User: The target is the ferredoxin subunit of bifunctional 3-phenylpropionate/cinnamic acid dioxygenase.

Target sequence: MTTANGFVRVCALSELEQDTPKRVEVGQTPISIVRTEGEVYAINDICSHANVSLSEGEVEGCQIECWLHGSSFDLRTGKPSGLPATQPVPVYPVKIEGDDVLVSVTQES

Starting antibody Fv, numbered sequentially along each chain: VH: QITLKESGPTLVKPTQTLTLTCTVSGFDLSEDVLHWIRQPPGKALEWLGVILKLAKTLYNAAFMSRLTITKDNSKNQVVLTMNNMDPVDTATYYCARFWDGPPSEFYWGQGTLVTVSS VL: DIQMTQSPSSLSASVGDRVTITCKASQDVGSQLAWYQQKPGKAPKLLIYDSSKLKTGVPDRFSGSGYGTDFTFTISSLQPEDIATYFCQQGYSRPLTFGQGTKLEIK

Here is the predicted structure of the unmutated complex.
């Protein structure tokens, strides 16, 4: 389901477990959906440093850590928050409408 | 200069517990992750697990019931413990760091062969 | 777990020959596939990453291609120093999994 702003429904809010990333696809864009600290975030699922799935990593606070090399990214901004990564990962706007989680992939932060 | 070195017994009897130590130098273990990977003779490499910066561990499900990885940042050591060893666990055991380089890749220790036999 | 199946398991070829090894993943791994060379008693050495990218310093007679589930590794003109076992590795998901290897010998 797509809204006027290019938002696409990716999953149910009730499907999201606290601190457990869920990988979804919008078109050819893989996205990690993370529910943590009362908010829902959407970050590109491909770690900028090692090209591995961030959904396979660990969430602590508003950070997601890659399991392969320990790079961390801020879920709000996509900026690296721990070495070795130095490049950001795209983040996407999220809307919650009832039990629907919607994401727009036409914008990158 | 970065080094990783595995140490521990080279011969273990079936049912015994294996303990291997990876001693590192040249980087800050508290800011890094370390993997354990093994290779049975003539067979594929098997990823065992990883210990993250804050000592959280992620294990290969095939081994997680008998595998423990711990670390002591002050000693620059990561320790692998594997219970209930069996002859099929005979392998070269490596600790490895995945880190920068063009491209980023594993930096392997020299490996230590552990033989499990009566 | 993602199973990686290599073909052939062993290969004998002459210096100067073109050598091809294939790797098949049990599910789509995109381009997240690497090729390694391993000589007896040594840790693996990375040759190819991201399916087709040559690691700096690796001779350009080595190449890789593929996407999704079917991957190919090629040595365009075999040299005596290329005697080794070669294997693929997927980096798409935990656990990392490796091909069983192809042992390459010179006739």
């Amino acid at each position: 389901m797509t809204t006027a702003n290019g938002f696409v429904r990716v999953c149910a809010l009730s499907e999201l477990e606290q601190d457990t990333p869920k990988r979804v696809e919008v078109g050819q864009t893989p996205i990690s959906i993370v529910r943590t600290e009362g908010e829902v975030y959407a970050i590109n699922d491909i770690c900028s440093h090692a090209n591995v799935s961030l959904s396979e990593g660990e969430v602590e606070g508003c950070q997601i850590e890659c399991w392969l090399h320990g790079s961390s990214f801020d879920l709000r901004t996509g900026k690296p928050s721990g070495l070795p990564a130095t490049q950001p990962v795209p983040v996407y706007p999220v809307k919650i409408e009832g039990d629907d989680v919607l994401v727009s992939v036409t914008q990158e932060s | 200069q970065i080094t990783l070195k595995e140490s521990g017994p080279t011969l273990v009897k079936p049912t015994q517990t294996l303990t291997l130590t990876c001693t590192v130098s040249g980087f800050d273990l508290s800011e890094d992750v370390l993997h354990w990977i093994r290779q049975p003779p003539g067979k594929a490499l098997e990823w065992l697990g990883v210990i993250l910066k804050l000592a959280k561990t992620l294990y290969n499900a095939a081994f997680m019931s008998r595998l423990t990885i711990t670390k002591d940042n002050s000693k620059n050591q990561v320790v692998l413990t594997m219970n209930n060893m069996d002859p099929v666990d005979t392998a070269t055991y490596y600790c490895a760091r995945f880190w920068d380089g063009p491209p980023s890749e594993f930096y392997w220790g020299q490996g230590t062969l552990v033989t499990v036999s009566s | 777990d993602i199973q990686m199946t290599q073909s052939p398991s062993s290969l004998s070829a002459s210096v100067g020959d073109r050598v091809t090894i294939t790797c098949k993943a049990s599910q789509d791994v995109g381009s997240q596939l690497a090729w390694y060379q391993q000589k007896p008693g040594k840790a693996p050495k990375l040759l190819i990453y991201d399916s087709s990218k040559l690691k700096t310093g690796v001779p350009d007679r080595f190449s890789g291609s593929g996407y999704g589930t079917d991957f190919t590794f090629t040595i365009s003109s075999l040299q005596p120093e290329d005697i080794a076992t070669y294997f693929c590795q997927q980096g798409y998901s935990r656990p990392l999994t490796f091909g069983q290897g192809t042992k390459l010998e010179i006739k």

Advisor: All structures are modelled, and binding effects are predicted from them, not measured.

User: What does heavy-chain Phe98→Gln + light-chain Arg94→Trp do?

Advisor: It is predicted to diminish binding sharply. In the parent sequence, Phe98 rests against target Ala50, Leu68 and His69, while Arg94 forms a salt bridge with target Glu56 and lies against Trp67. The mutant cannot be placed reliably, so either lost hydrophobic packing or the bulky, uncharged replacement for arginine could be responsible.

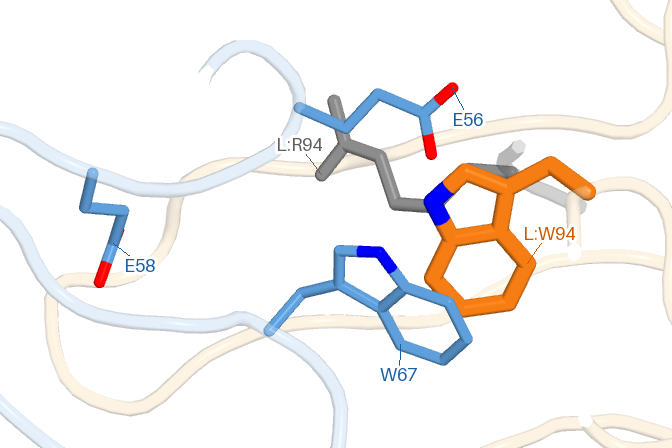
Light-chain Arg94→Trp near target Glu56, Glu58 and Trp67, with the old side chain gray, the new one orange and target residues blue. Throughout, dashed lines are the polar contacts of just the one model drawn; a bond that most other predictions lack is treated as absent in the text.

User: And heavy-chain Trp99→Met + Asp100→Phe?

Advisor: Predicted binding is about the same, so the parent sequence stays. Met99 gives up tryptophan's contact with target Pro84, but Phe100 reaches that proline and replaces aspartate's hydrogen bond to target His49 with packing. One aromatic ring may be compensating for the other.

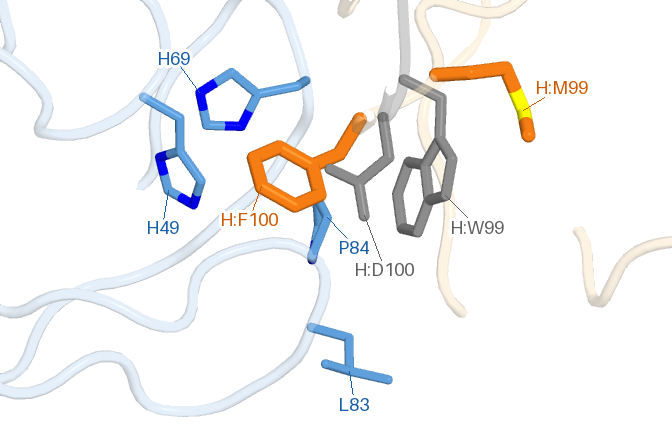
Heavy-chain Trp99→Met + Asp100→Phe near target His49, His69 and Pro84.

User: What about heavy-chain Leu52→Val + Leu58→Val + Phe106→Leu + light-chain Ser93→Gly?

Advisor: This mutant is far less likely to bind, by the model. Both original leucines touch target Trp67, Phe106 meets target Leu68, and Ser93 meets target Glu56. Shorter valines may fail to cover the tryptophan, but with four swaps and no dependable structure, that is conjecture.

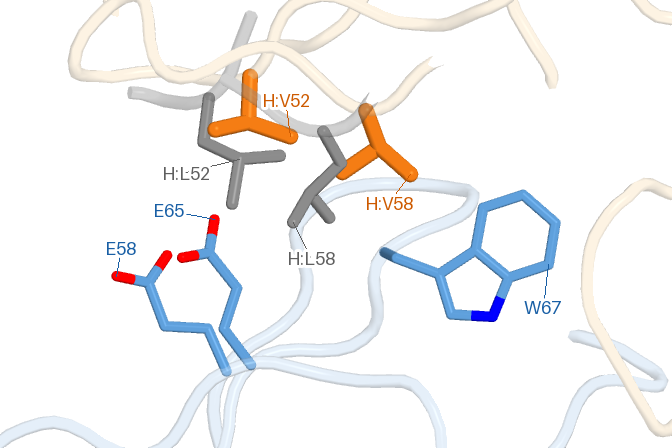
Heavy-chain Leu52→Val + Leu58→Val near target Glu58, Glu65 and Trp67.

User: How does heavy-chain Leu58→Asp + light-chain Ser31→Pro fare?

Advisor: Predicted binding is weaker, and the mutant's placement is uncertain. Leu58, in CDR-H2, lies against target Glu58 and Trp67, so aspartate would plausibly lose packing and bring like charges together. Ser31 only grazes target Asn51, although proline could also distort its loop.

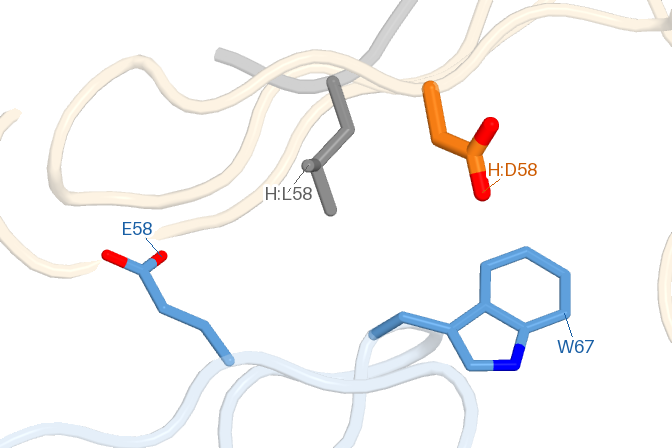
Heavy-chain Leu58→Asp beside target Glu58 and Trp67.

User: What happens with heavy-chain Lys53→Asp + light-chain Arg94→Tyr?

Advisor: The pair is expected to reduce affinity greatly. Lys53 hydrogen-bonds to the target backbone at Gly70 and Leu83, a donor role aspartate cannot fill, and tyrosine cannot keep arginine's salt bridge to target Glu56. No convincing complex emerges to show which matters, though a large ring at light-chain 94 again accompanies a steep loss.

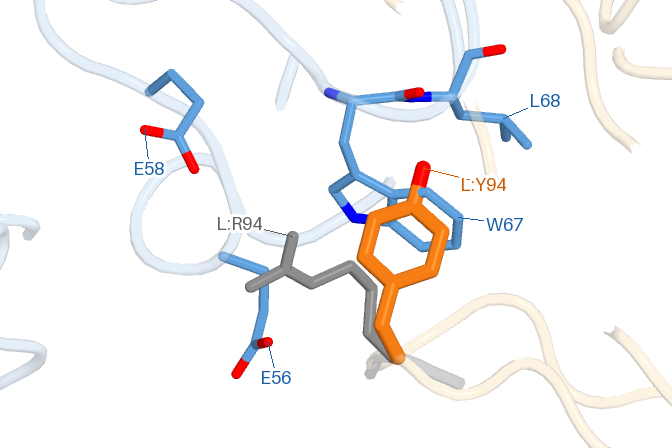
Light-chain Arg94→Tyr laid onto the earlier pose, near target Glu56, Trp67 and Leu68.

User: And heavy-chain Phe106→Met + light-chain Gly91→Leu?

Advisor: This is predicted to boost binding and becomes the parent sequence. Gly91, in CDR-L3, only brushes target Val52, whereas leucine packs against target Leu68. Met106 loses phenylalanine's contact with that same residue, so hydrophobic coverage seems to pass between the chains.

The binder also shifts: heavy-chain Leu54 gains a backbone hydrogen bond to target Glu58, while heavy-chain Trp47 leaves target Trp67. Neither swap can be credited alone.

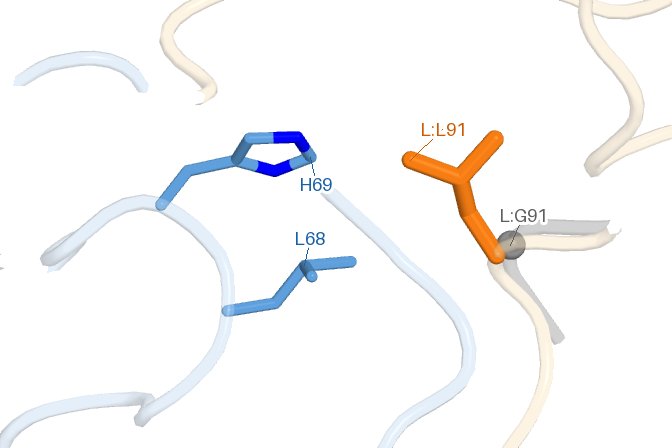
Light-chain Gly91→Leu near target Leu68 and His69, with the old binder laid onto the new pose.

User: What about heavy-chain Ala55→Gly + Asp100→Tyr + light-chain Gly30→Arg + Arg94→Gly?

Advisor: Predicted binding is stronger, and all four swaps carry forward. Where Ala55 scarcely meets target Glu58, the Gly55 backbone hydrogen-bonds to it. Tyr100 loses aspartate's bond to target His49 but stays against His69. Arg30 turns an idle position into a donor to the target backbone at Ser48 and His49.

Gly94 surrenders the salt bridge, which therefore seems dispensable here. Heavy-chain Trp47 and Val50 close onto target Trp67, perhaps helped by the vacated space, while heavy-chain His35 loses its contacts.

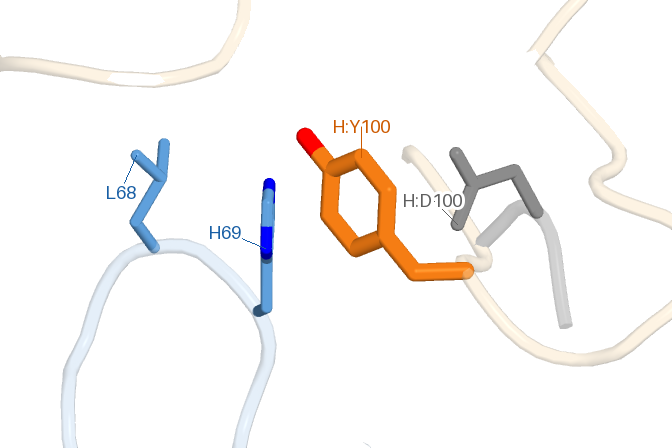
Heavy-chain Asp100→Tyr near target Leu68 and His69, with the old binder laid onto the new pose.

User: How does heavy-chain Tyr100→Gln + light-chain Gln32→Asn compare?

Advisor: It is expected to reduce affinity. Gln100 still touches target His69 and adds Gly70, but offers no aromatic face. Gln32 hydrogen-bonds to target His49 and His69, which the shorter asparagine hardly reaches. Either loss could matter.

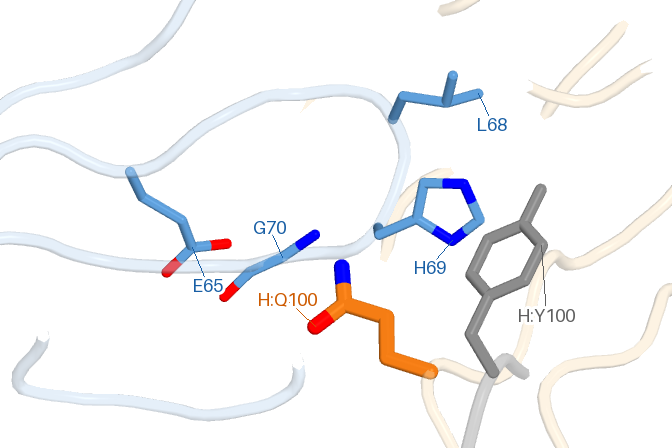
Heavy-chain Tyr100→Gln near target Leu68, His69 and Gly70.

User: And light-chain Ser93→Arg + Leu96→Phe?

Advisor: By the model, this mutant is less likely to bind. Serine's hydrogen bond to the target Asn51 backbone gives way to simple packing, while Phe96 meets target Leu68 just as leucine does. The added bulk in CDR-L3 may not repay the missing bond.

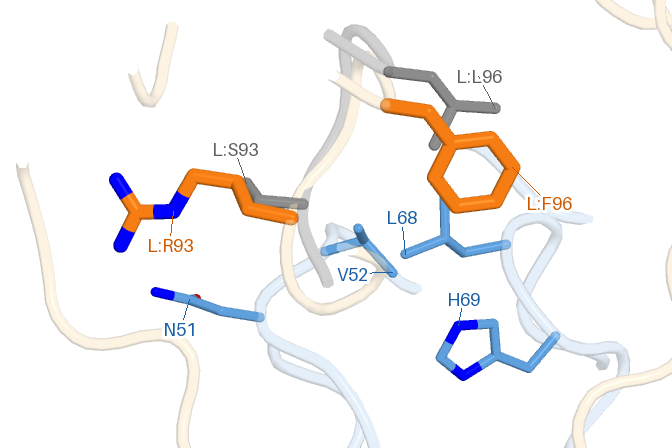
Light-chain Ser93→Arg + Leu96→Phe near target Asn51, Val52 and Leu68.

User: What does heavy-chain Asp28→Ser + Leu54→Lys + Tyr100→Leu + light-chain Gly94→Ser do?

Advisor: Predicted binding is weaker. Position 28 stays off the interface, Leu100 keeps contact with target His69, and Ser94 settles against target Trp67. Lys54 adds a bond to the target Val59 backbone, but heavy-chain Gly55 and Lys56 lose their backbone bonds to target Glu58. That loss, or the missing tyrosine ring, may outweigh the gains.

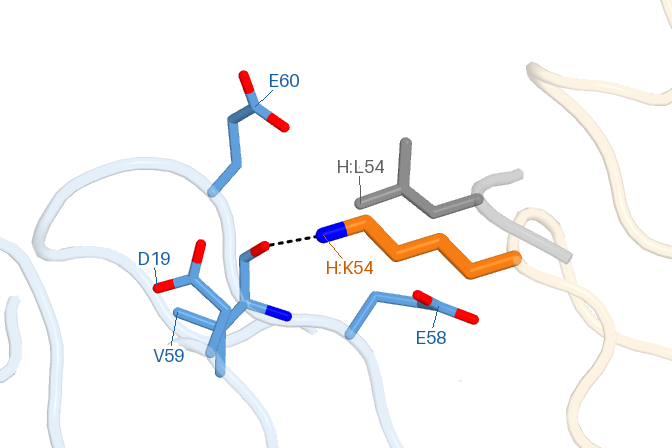
Heavy-chain Leu54→Lys near target Glu58, Val59 and Glu60.

User: What about heavy-chain Glu31→Lys + Leu54→Lys + Pro102→Arg + light-chain Gln32→Asn?

Advisor: Expected affinity is essentially unchanged, and the parent sequence stands. Positions 31 and 102 make no lasting contact before or after. Lys54 gains a salt bridge to target Glu60 and a bond to Val59, but the same two bonds to target Glu58 disappear. Asn32 retains only the bond to the target His49 backbone. Gains and losses may cancel.

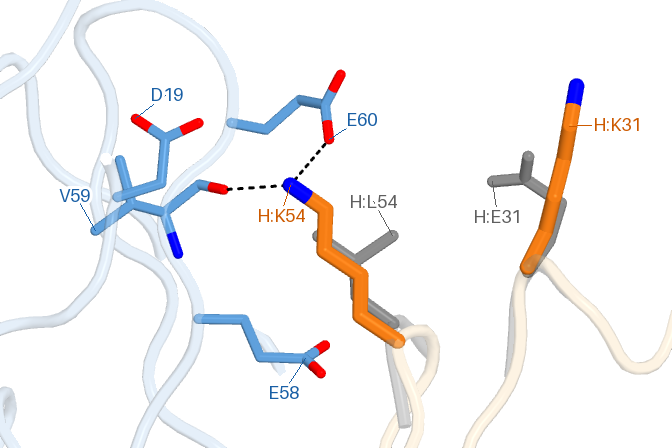
Heavy-chain Glu31→Lys + Leu54→Lys, with target Asp19, Glu58, Val59 and Glu60.

User: And light-chain Ser31→Asp + Gln32→Asn?

Advisor: Predicted binding holds level, so neither swap is kept. Position 31 remains clear of the target, and Asn32 loses glutamine's bonds to target His49 and His69. Those bonds appear to count for little, which points to heavy-chain Tyr100→Gln as the likelier cause of the earlier pair's decline.

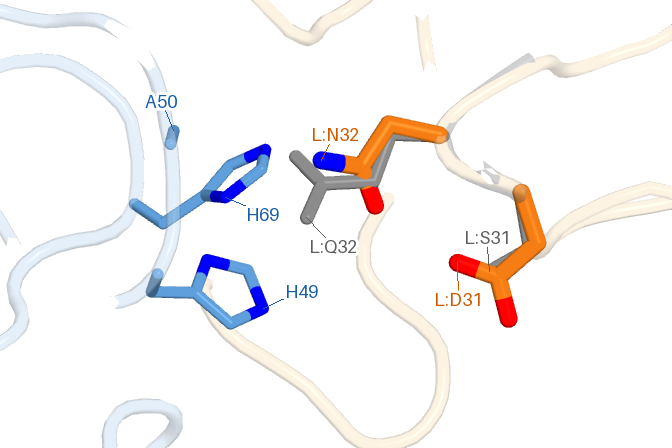
Light-chain Ser31→Asp + Gln32→Asn, with target His49, Ala50 and His69.

User: How does heavy-chain Val33→Lys + light-chain Gln32→His fare?

Advisor: It is expected to enhance affinity and becomes the parent sequence. Val33 has no stable contact by this stage, whereas the longer lysine reaches target Trp67 and Leu68, presumably using its hydrocarbon stem. His32 keeps the bond to the target His49 backbone and trades side-chain hydrogen bonds for packing against target His49 and His69. The two contributions cannot be separated.

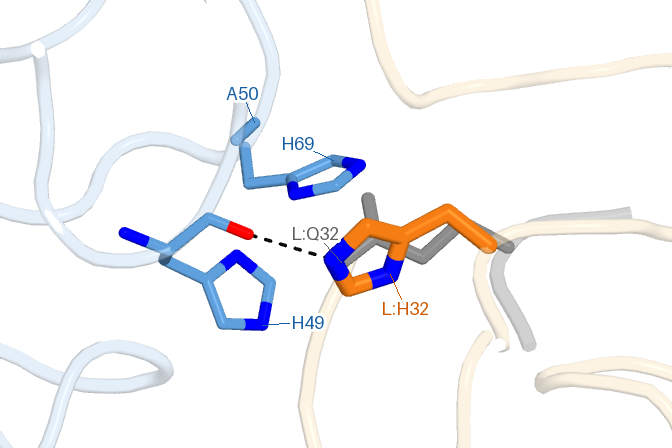
Light-chain Gln32→His beside target His49, Ala50 and His69.

User: What happens with heavy-chain Leu52→Ile + Gly55→Lys + Tyr100→Asn + light-chain Gly94→Tyr?

Advisor: Predicted binding is much weaker, with no trustworthy structure. In the parent sequence, Leu52 covers target Gly57, Glu58 and Trp67, Gly55 bonds to target Glu58, and Tyr100 covers target Leu68 and His69. Gly94 just skims target Asn51 and Trp67. Crowding by tyrosine would fit the other aromatic swaps there, but any of the four could contribute.

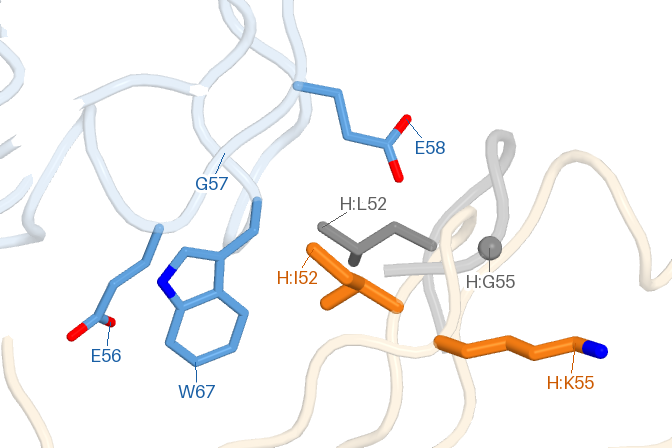
Heavy-chain Leu52→Ile + Gly55→Lys near target Gly57, Glu58 and Trp67.

User: And heavy-chain Tyr100→Gln + light-chain His32→Asn?

Advisor: This is predicted to diminish binding. Gln100 keeps target His69 but loses Leu68, and Asn32 only grazes target His49 and His69. A new salt bridge from heavy-chain Lys53 to target Glu60 apparently cannot make up for removing both rings.

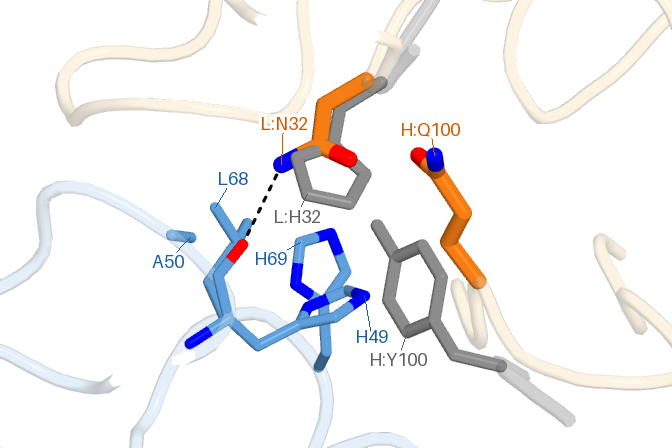
Heavy-chain Tyr100→Gln + light-chain His32→Asn near target His49, Leu68 and His69.

User: Which design is best overall, and what does this target want?

Advisor: The best carries heavy-chain Val33→Lys + Ala55→Gly + Asp100→Tyr + Phe106→Met and light-chain Gly30→Arg + Gln32→His + Gly91→Leu + Arg94→Gly. Its predicted binding is far stronger than the starting antibody's, and its interface is modelled with confidence.

Its sequence: VH: QITLKESGPTLVKPTQTLTLTCTVSGFDLSEDKLHWIRQPPGKALEWLGVILKLGKTLYNAAFMSRLTITKDNSKNQVVLTMNNMDPVDTATYYCARFWYGPPSEMYWGQGTLVTVSS VL: DIQMTQSPSSLSASVGDRVTITCKASQDVRSHLAWYQQKPGKAPKLLIYDSSKLKTGVPDRFSGSGYGTDFTFTISSLQPEDIATYFCQQLYSGPLTFGQGTKLEIK

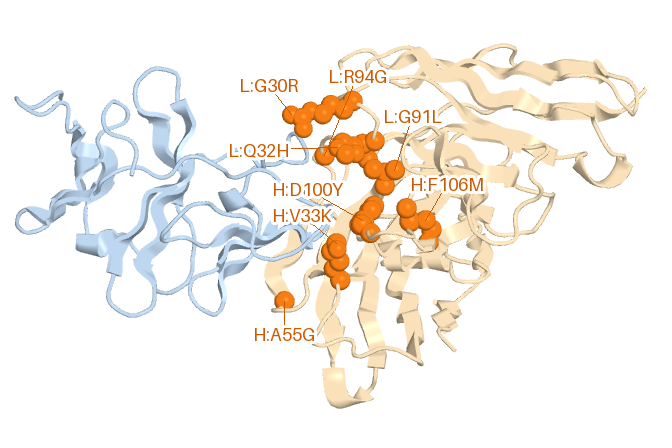
The final complex, with the target pale blue, the binder pale orange and changed side chains as orange spheres.

The predictions favor hydrophobic coverage of target Trp67 and Leu68, supplied by heavy-chain Trp47, Val50, Leu52, Leu58 and the long Lys33, plus light-chain Leu96. Around target His49 and His69, they favor rings: light-chain His32 and heavy-chain Tyr100.

The favored polar contacts mostly involve backbone. Heavy-chain residues 53 to 56, including Gly55, hold target Glu58 through their main chain, and Lys53 pairs with target Glu65. Light-chain Arg30 bonds to target Ser48, light-chain Leu91 to target His69, and light-chain Tyr92 and Ser93 to target Asn51.

Because every mutant combines swaps, single-position preferences remain inferences. Still, the predictions favor glycine over aromatics at light-chain 94, and argue against shortening heavy-chain Leu52 and Leu58, putting acids at heavy-chain 53 or 58, or removing the ring of heavy-chain Tyr100.